Scientist: The surface in question is a stretch of beta strands and adjoining loops on large ribosomal subunit protein uL18, with hydrophobic side chains lying among charged and polar ones. The binder is a nanobody, numbered sequentially rather than by an antibody scheme.

The target is: MKIASRKSRRNLRHKRVRKQVNGSSSRPRLSVFKSSRHIYAQIIDDDNMTTLVSASSLTPKVKEMLAEDSSGKIGIANAVGKHLGELALAKGVKEVSFDRGGYTFHGRVKSLAEGAREAGLVF

The starting binder is: EVQLVESGGGLVQPGRSLTLSCAASGSIDPFGVMGWYRQAPGKQRELVAAINDRRTKYADSVKGRFTISRDNAKNSIYLQMNSLRPEDTALYYCARWQLSNPDEKYWGQGTQVTVSS

Predicted starting complex, target first:
């Protein structure tokens, strides 16, 4: 076995660990999923494998939060984040670990995160 | 409403393998927890394996032998069961945790796995 091969494998393991966001009961994971039409978010306690709160562009209260002047997918994503943050705070969840998954932190994902922070979530 | 359909059960000899499948349909949360439970005759239903978008969990009795996996595009989960033993004989149920009430689940009809020599 080559020594260089072993060192290279160790480096790959470290990168995988740093990329993975894990939630706990005290600091749950805020996870985002987007499709072409909709955006979804959940706050997940990975220790118990339980979703504590969720919101999406399909949630009726998110639709009510959108004034006629807040159109487009970016505005909708912000409203989803705000509503998610309100639900989380109502359940006593303030600190979360943001999990952008495989998405870049841009556009709708970024807007959702901004909305969640505006509502009072810390991350 | 969620519907769950299991398949892949059957009669196998000890030491062999089976793969169970569960397809979910209806209004589905893309991040929901799904899993496999089993119930042997005269025993209580027990968790075998569970999966969400980040983690998996296994009952101690199946660790190292069973692997749960998920195909989000097909809204399906799978249970690869290796090194099967007679004590794995049970009716296997697919389950999906309800988002608003995690103590309640949607259940499939079950698929029978029988391991005998």
């Amino acid at each position: 076995m080559k020594i260089a091969s072993r060192k290279s494998r160790r480096n790959l393991r470290h990168k995988r660990v740093r990329k993975q966001v894990n939630g706990s009961s005290s600091r749950p994971r805020l996870s985002v999923f987007k499709s072409s039409r909709h955006i979804y978010a959940q706050i997940i306690d990975d220790d118990n494998m339980t979703t504590l709160v969720s919101a999406s562009s399909l949630t009726p209260k998110v639709k009510e939060m959108l004034a006629e002047d807040s159109s487009g997918k970016i505005g909708i994503a912000n409203a989803v984040g705000k509503h998610l943050g309100e639900l989380a705070l109502a359940k006593g969840v303030k600190e979360v670990s943001f999990d952008r998954g495989g998405y870049t932190f841009h556009g709708r994902v970024k807007s959702l995160a901004e909305g969640a922070r505006e509502a009072g979530l810390v991350f | 409403e969620v519907q769950l359909v299991e398949s892949g059960g059957g009669l196998v000899q000890p030491g062999r393998s089976l793969t169970l499948s569960c397809a979910a349909s209806g209004s589905i949360d893309p991040f929901g927890v799904m899993g496999w439970y089993r119930q042997a005759p005269g025993k209580q239903r027990e968790l075998v394996a569970a999966i969400n978008d980040r983690r998996t969990k296994y009952a101690d009795s199946v660790k190292g032998r069973f692997t749960i996996s998920r195909d989000n595009a097909k809204n399906s989960i799978y249970l690869q069961m290796n090194s099967l033993r007679p004590e794995d004989t049970a009716l296997y149920y697919c389950a999906r945790w309800q988002l608003s009430n995690p103590d309640e689940k949607y259940w499939g009809q079950g698929t029978q796995v029988t391991v005998s020599s």

Colleague: All the structures and outcomes here come from computation, not from experiment. Each mutant is compared with the parent, meaning the best design so far. The starting binder has no reliable placement on the target, so its contacts are unknown.

Scientist: Tell me whether D53Y, in CDR2, affects how the binder binds the target.

Colleague: It seems to: predicted binding weakens. A small acid becomes a large aromatic, but neither version docks convincingly, so contacts offer no explanation.

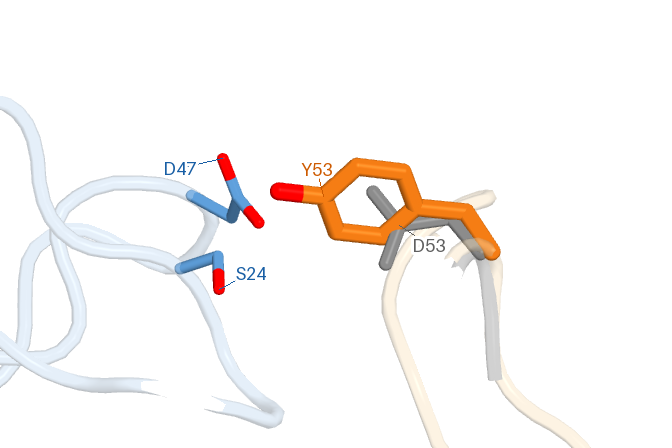
D53Y, with the old binder laid onto the new pose, shows the old side chain in gray, the new in orange, and target S24 and D47 in blue. Here and below, any dashes link polar atoms that lie close in one sampled model; the discussion ignores those that don't recur across predictions.

Scientist: Does the binder bind better with F31W+R54P, in CDR1 and CDR2?

Colleague: No, it is predicted to bind worse, and its placement stays uncertain. The larger ring, the lost charge or proline's backbone constraint could each be responsible.

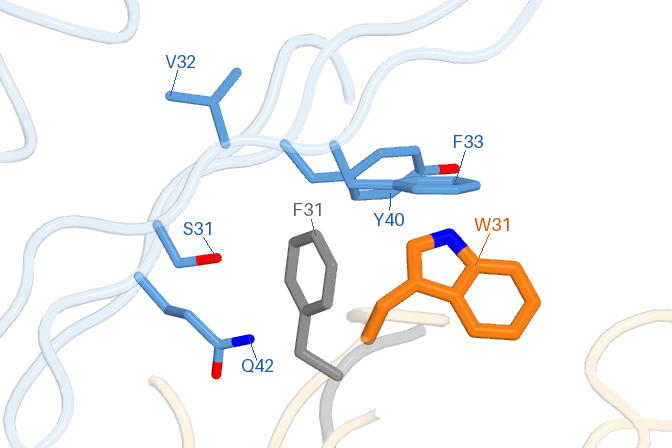
F31W is shown with target S31, F33, Y40 and Q42.

Scientist: Is it a worse binder than the parent after V33D, in CDR1?

Colleague: Yes, it is expected to bind worse. No dependable pose emerges, though an acid may be costly if this position is partly buried.

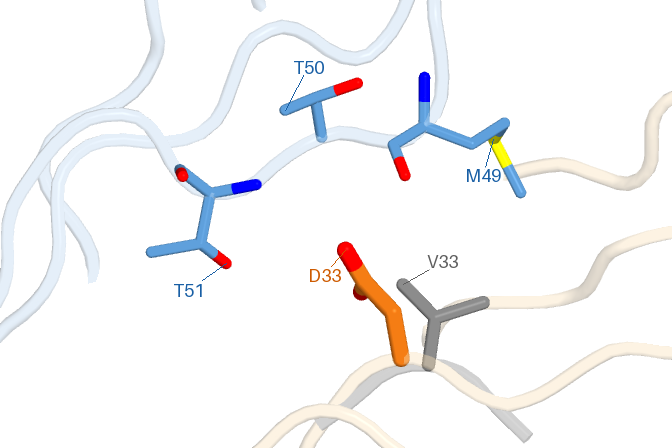
V33D is shown with target M49, T50 and T51.

Scientist: True or false: P30N+R55L, in CDR1 and CDR2, would outperform the parent.

Colleague: False, it is predicted to underperform. It gives up a rigid proline and a positive charge together, and without a settled pose I can't say which matters.

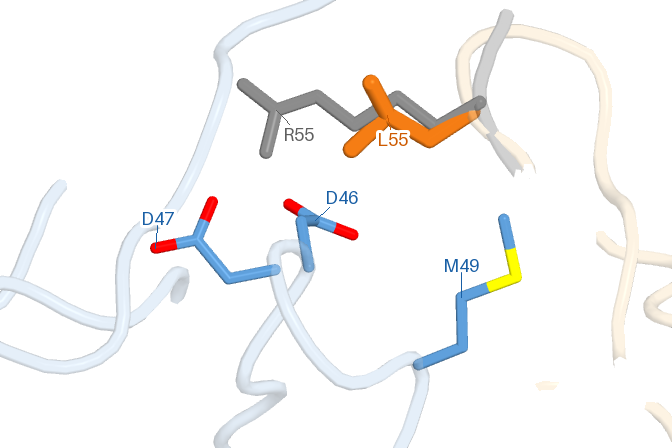
R55L appears with target D46, D47 and M49, the old binder laid onto the new pose.

Scientist: Tell me whether R55Y, on its own in CDR2, affects binding.

Colleague: It seems to: computed binding weakens. Contacts remain unknown, but both mutants lacking this arginine fall behind, which suggests it is useful.

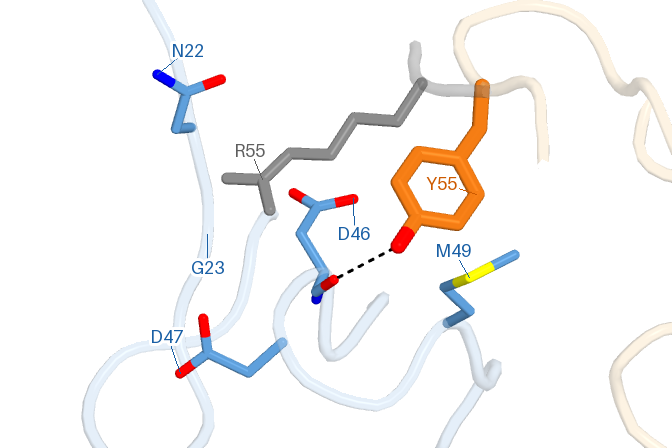
R55Y is shown with target N22, D46, D47 and M49.

Scientist: Does the binder bind better with N52M, also in CDR2?

Colleague: No, worse, by prediction. A flexible hydrophobic chain in place of the small amide leaves the binder without a clear docking position.

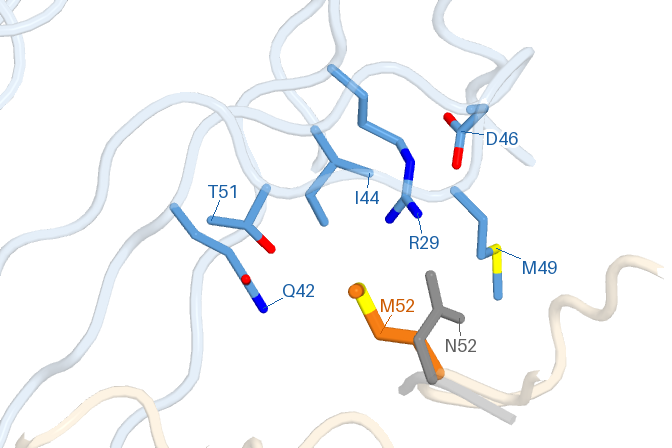
N52M is shown with target R29, I44, D46 and M49.

Scientist: Is it a worse binder after N52F+W97M, which adds a ring to CDR2 and removes an aromatic from CDR3?

Colleague: No, modelled binding is about the same, with the pose still unresolved. The changes could be neutral or could cancel out, and neither is kept.

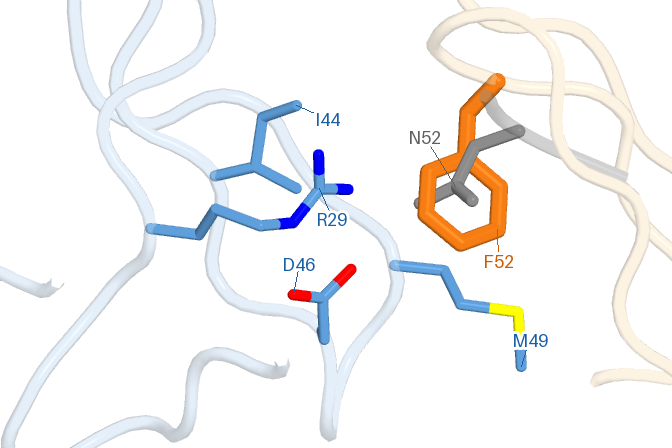
N52F is shown with target R29, I44, D46 and M49.

Scientist: True or false: P30W+R54Y, putting aromatics into CDR1 and CDR2, would outperform the parent.

Colleague: False, it is expected to underperform. The extra aromatic surface yields no trustworthy interface, and neither change can be singled out.

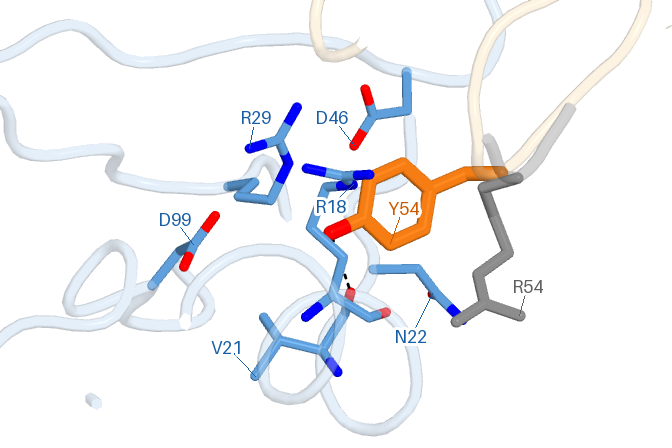
R54Y appears with target R29, D46 and D99, the old binder laid onto the new pose.

Scientist: Tell me whether F31N+R55H, in those same loops, affects binding.

Colleague: It seems to: predicted binding weakens. There are no reliable contacts to interpret, though losing either the phenyl ring or arginine's reach and charge might hurt.

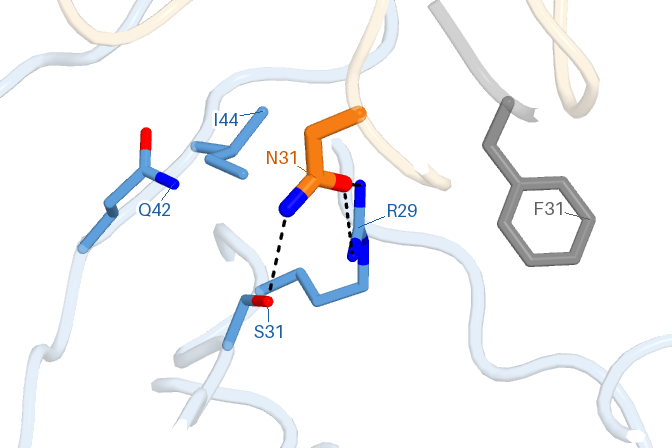
F31N appears with target R29, S31, Q42 and I44, the old binder laid onto the new pose.

Scientist: Does the binder bind better with V33Y, in CDR1?

Colleague: No, it is computed to bind about the same. Tyrosine seems tolerated where aspartate is not, but the placement remains uncertain. The starting design is still the parent.

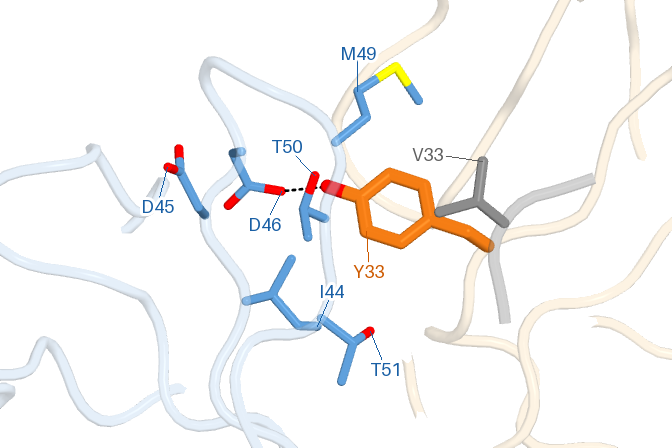
V33Y is shown with target I44, D46, M49 and T51.

Scientist: Is it a worse binder after N52W, replacing that CDR2 asparagine whose contacts are unknown?

Colleague: No, it is predicted to bind better, and it now takes a well-defined pose. Binder W52 lies against target D46 and M49 and hydrogen-bonds to D46. Tryptophan combines a broad ring with a hydrogen-bond donor, which methionine and phenylalanine side chains lack, and that probably suits this partly greasy, partly acidic patch. This becomes the parent.

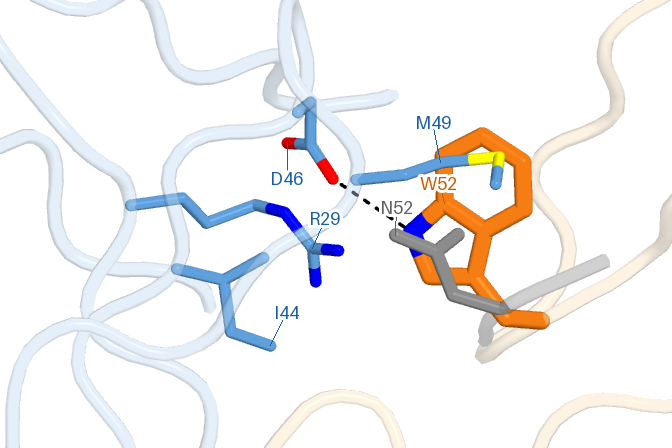
N52W is shown with target R29, I44, D46 and M49.

Scientist: In this parent, binder R54 in CDR2 makes a backbone hydrogen bond to target Q20. True or false: R54P would outperform the parent.

Colleague: False, it is predicted to underperform badly, and the defined pose is lost. Proline has no backbone NH and restricts the loop's shape, so it may disrupt the geometry behind that bond.

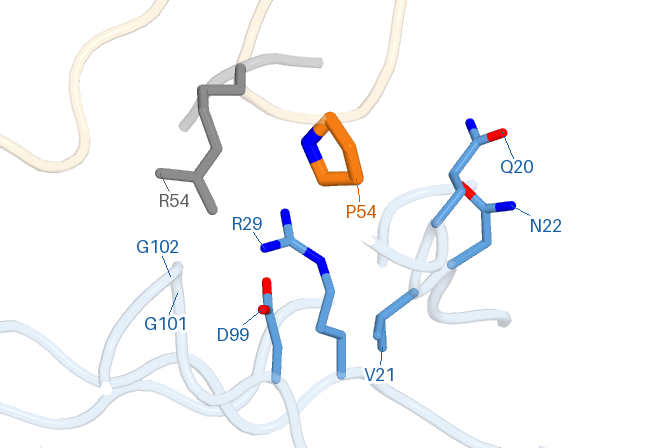
R54P is shown with target Q20, R29, D99 and G101.

Scientist: Binder V33 in CDR1 has no lasting contact with the target. Tell me whether V33A affects binding.

Colleague: It seems to: modelled binding improves. Alanine makes no consistent contact either, but binder R54 gains a salt bridge to target D99, while also nearing the positive target R29. The effect looks indirect, perhaps because a small, neutral side chain lets the neighboring loops settle differently. V33A joins N52W in the parent.

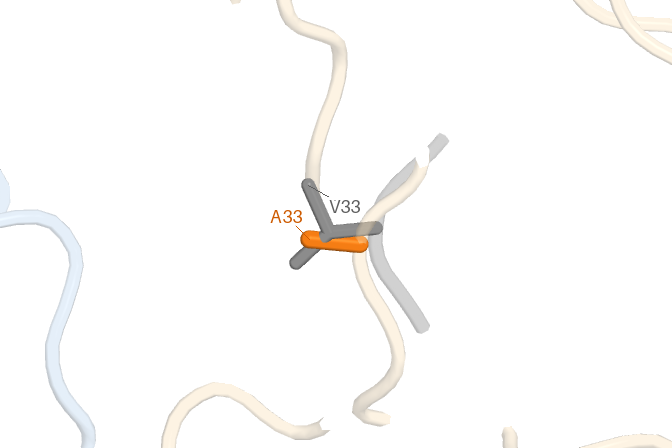
V33A is shown with no target residue near enough to draw.

Scientist: In CDR2, D53 forms a salt bridge with target R29, hydrogen-bonds to S31 and rests on I44, though near the acidic D99. Binder R55 lies against target Q20 and the like-charged R29, bonds to the V21 backbone and pairs with D99. Does the binder bind better with D53V+R55E?

Colleague: No, predicted binding is far worse, and the placement becomes unreliable. Glutamate at 55 would plausibly repel target D99, and branched valine may fit poorly at 53, but this mutant doesn't separate the effects.

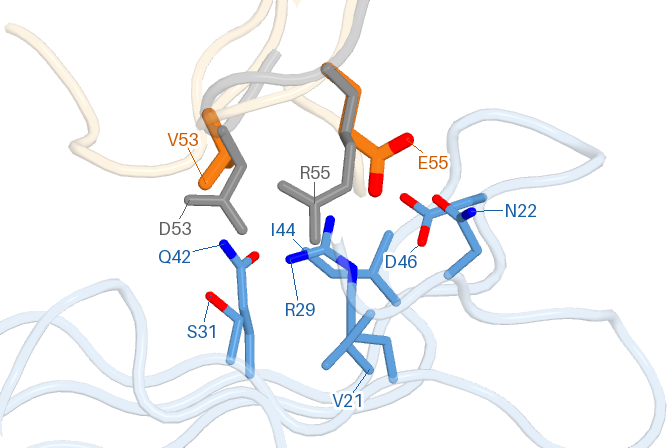
D53V+R55E, laid onto the earlier design's pose, appears with target V21, R29, S31, I44 and D46.

Scientist: Binder R54 now has its backbone bond to target Q20, pairs with D99 near R29, and touches G101 while bonding to its backbone. Is the binder worse after R54P in this parent, which carries A33?

Colleague: Yes, it is expected to bind far worse, again with no credible pose. Proline fails whether or not the parent has that salt bridge, which points toward a backbone problem.

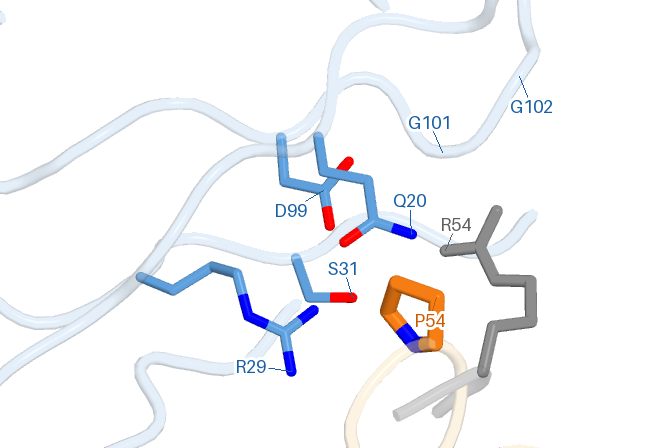
R54P is shown with target Q20, R29, S31, D99 and G101.

Scientist: Binder D53 still engages target R29, S31 and I44 close to D99, while binder S100 in CDR3 only grazes target T51. True or false: D53G+S100M would outperform the parent.

Colleague: True, it is predicted to outperform it by a wide margin. G53 has no persistent contact, and M100 rests against target T51 and S54. Elsewhere, binder F31 gains contact with target S31, and binder R55 meets target D46 in a salt bridge. Binder R54 loses its bonds to target Q20 and D99 but escapes the like charge of R29. Glycine may let CDR2 resettle while removing an acid from beside D99, and methionine adds contact surface, so this comparison alone can't assign credit. Both changes carry forward.

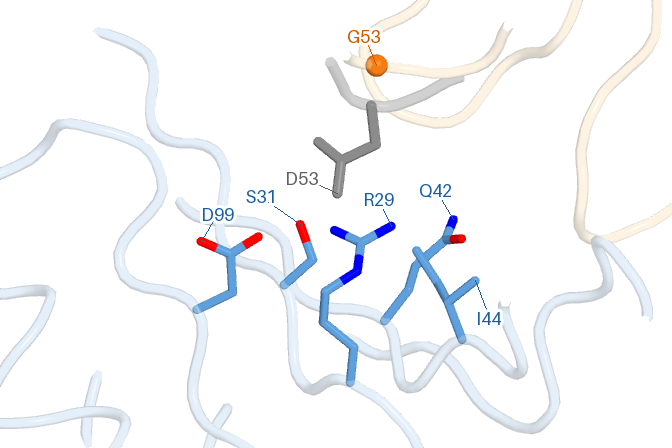
D53G is shown with target R29, S31, Q42, I44 and D99.

Scientist: In CDR3, P102 just brushes target T50, and binder E104 has no stable target contact. Tell me whether P102T+E104Y affects binding.

Colleague: It seems to: computed binding weakens greatly. T102 only skims target M49, and Y104 finds no regular partner, so the contacts don't explain the drop. Proline or glutamate may help hold CDR3 in shape.

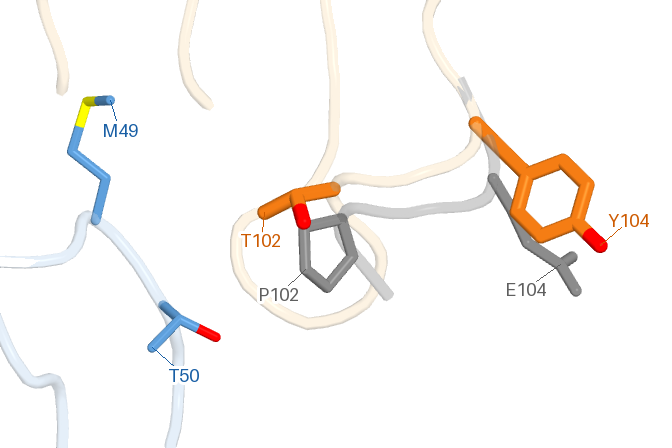
P102T+E104Y is shown with target M49 and T50.

Scientist: Binder M100 sits against target T51 and S54. Does the binder bind better with M100S, restoring the original CDR3 serine?

Colleague: No, predicted binding is about the same, so the parent keeps methionine. Serine contacts target T51 but not S54. Because this mutant retains G53 and holds its ground, D53G appears to account for most of the pair's gain.

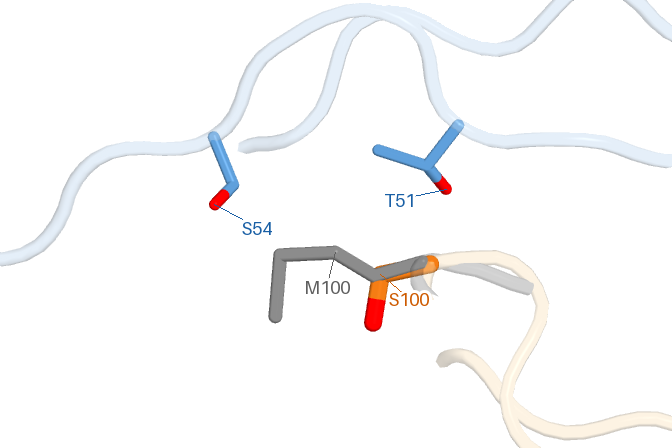
M100S is shown with target T51 and S54.

Scientist: Which design comes out best overall?

Colleague: The one carrying V33A+N52W+D53G+S100M. It is predicted to bind far better than the start, with a confidently modelled interface.

Its sequence is: EVQLVESGGGLVQPGRSLTLSCAASGSIDPFGAMGWYRQAPGKQRELVAAIWGRRTKYADSVKGRFTISRDNAKNSIYLQMNSLRPEDTALYYCARWQLMNPDEKYWGQGTQVTVSS

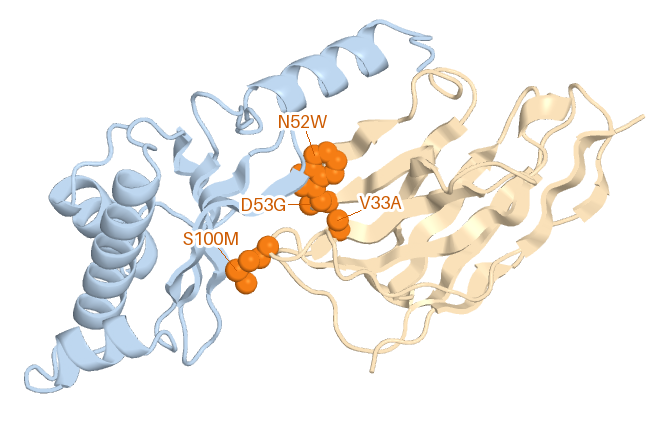
The whole final complex shows the target in pale blue and the binder in pale orange, with side chains that differ from the start as orange spheres.

Scientist: What does this target want from a binder?

Colleague: The predictions favor hydrophobic side chains across its strands. In CDR1, P30 meets target F33, and the aromatic F31 covers target S31, F33, Y40, A41 and Q42. In CDR3, L99 lies on target I44, M49 and T50 and makes a backbone-to-backbone hydrogen bond with T51, although no mutant tests that leucine. Binder position 100 accepts methionine or serine.

In CDR2, they favor tryptophan at 52, offering a ring and a donor to the patch at target D46 and M49, with binder K57 also against M49. They favor a long, positive arginine at 55 to reach target D46 and D99. Small residues are preferred at binder positions 33 and 53, where alanine and glycine seem to help other residues engage, even at the price of a salt bridge.

They disfavor proline at binder position 54, an acid at 33, methionine at 52 and tyrosine at 53, along with every mutant that replaces R55. They also argue against changing P102 and E104 together, however little those residues touch the target.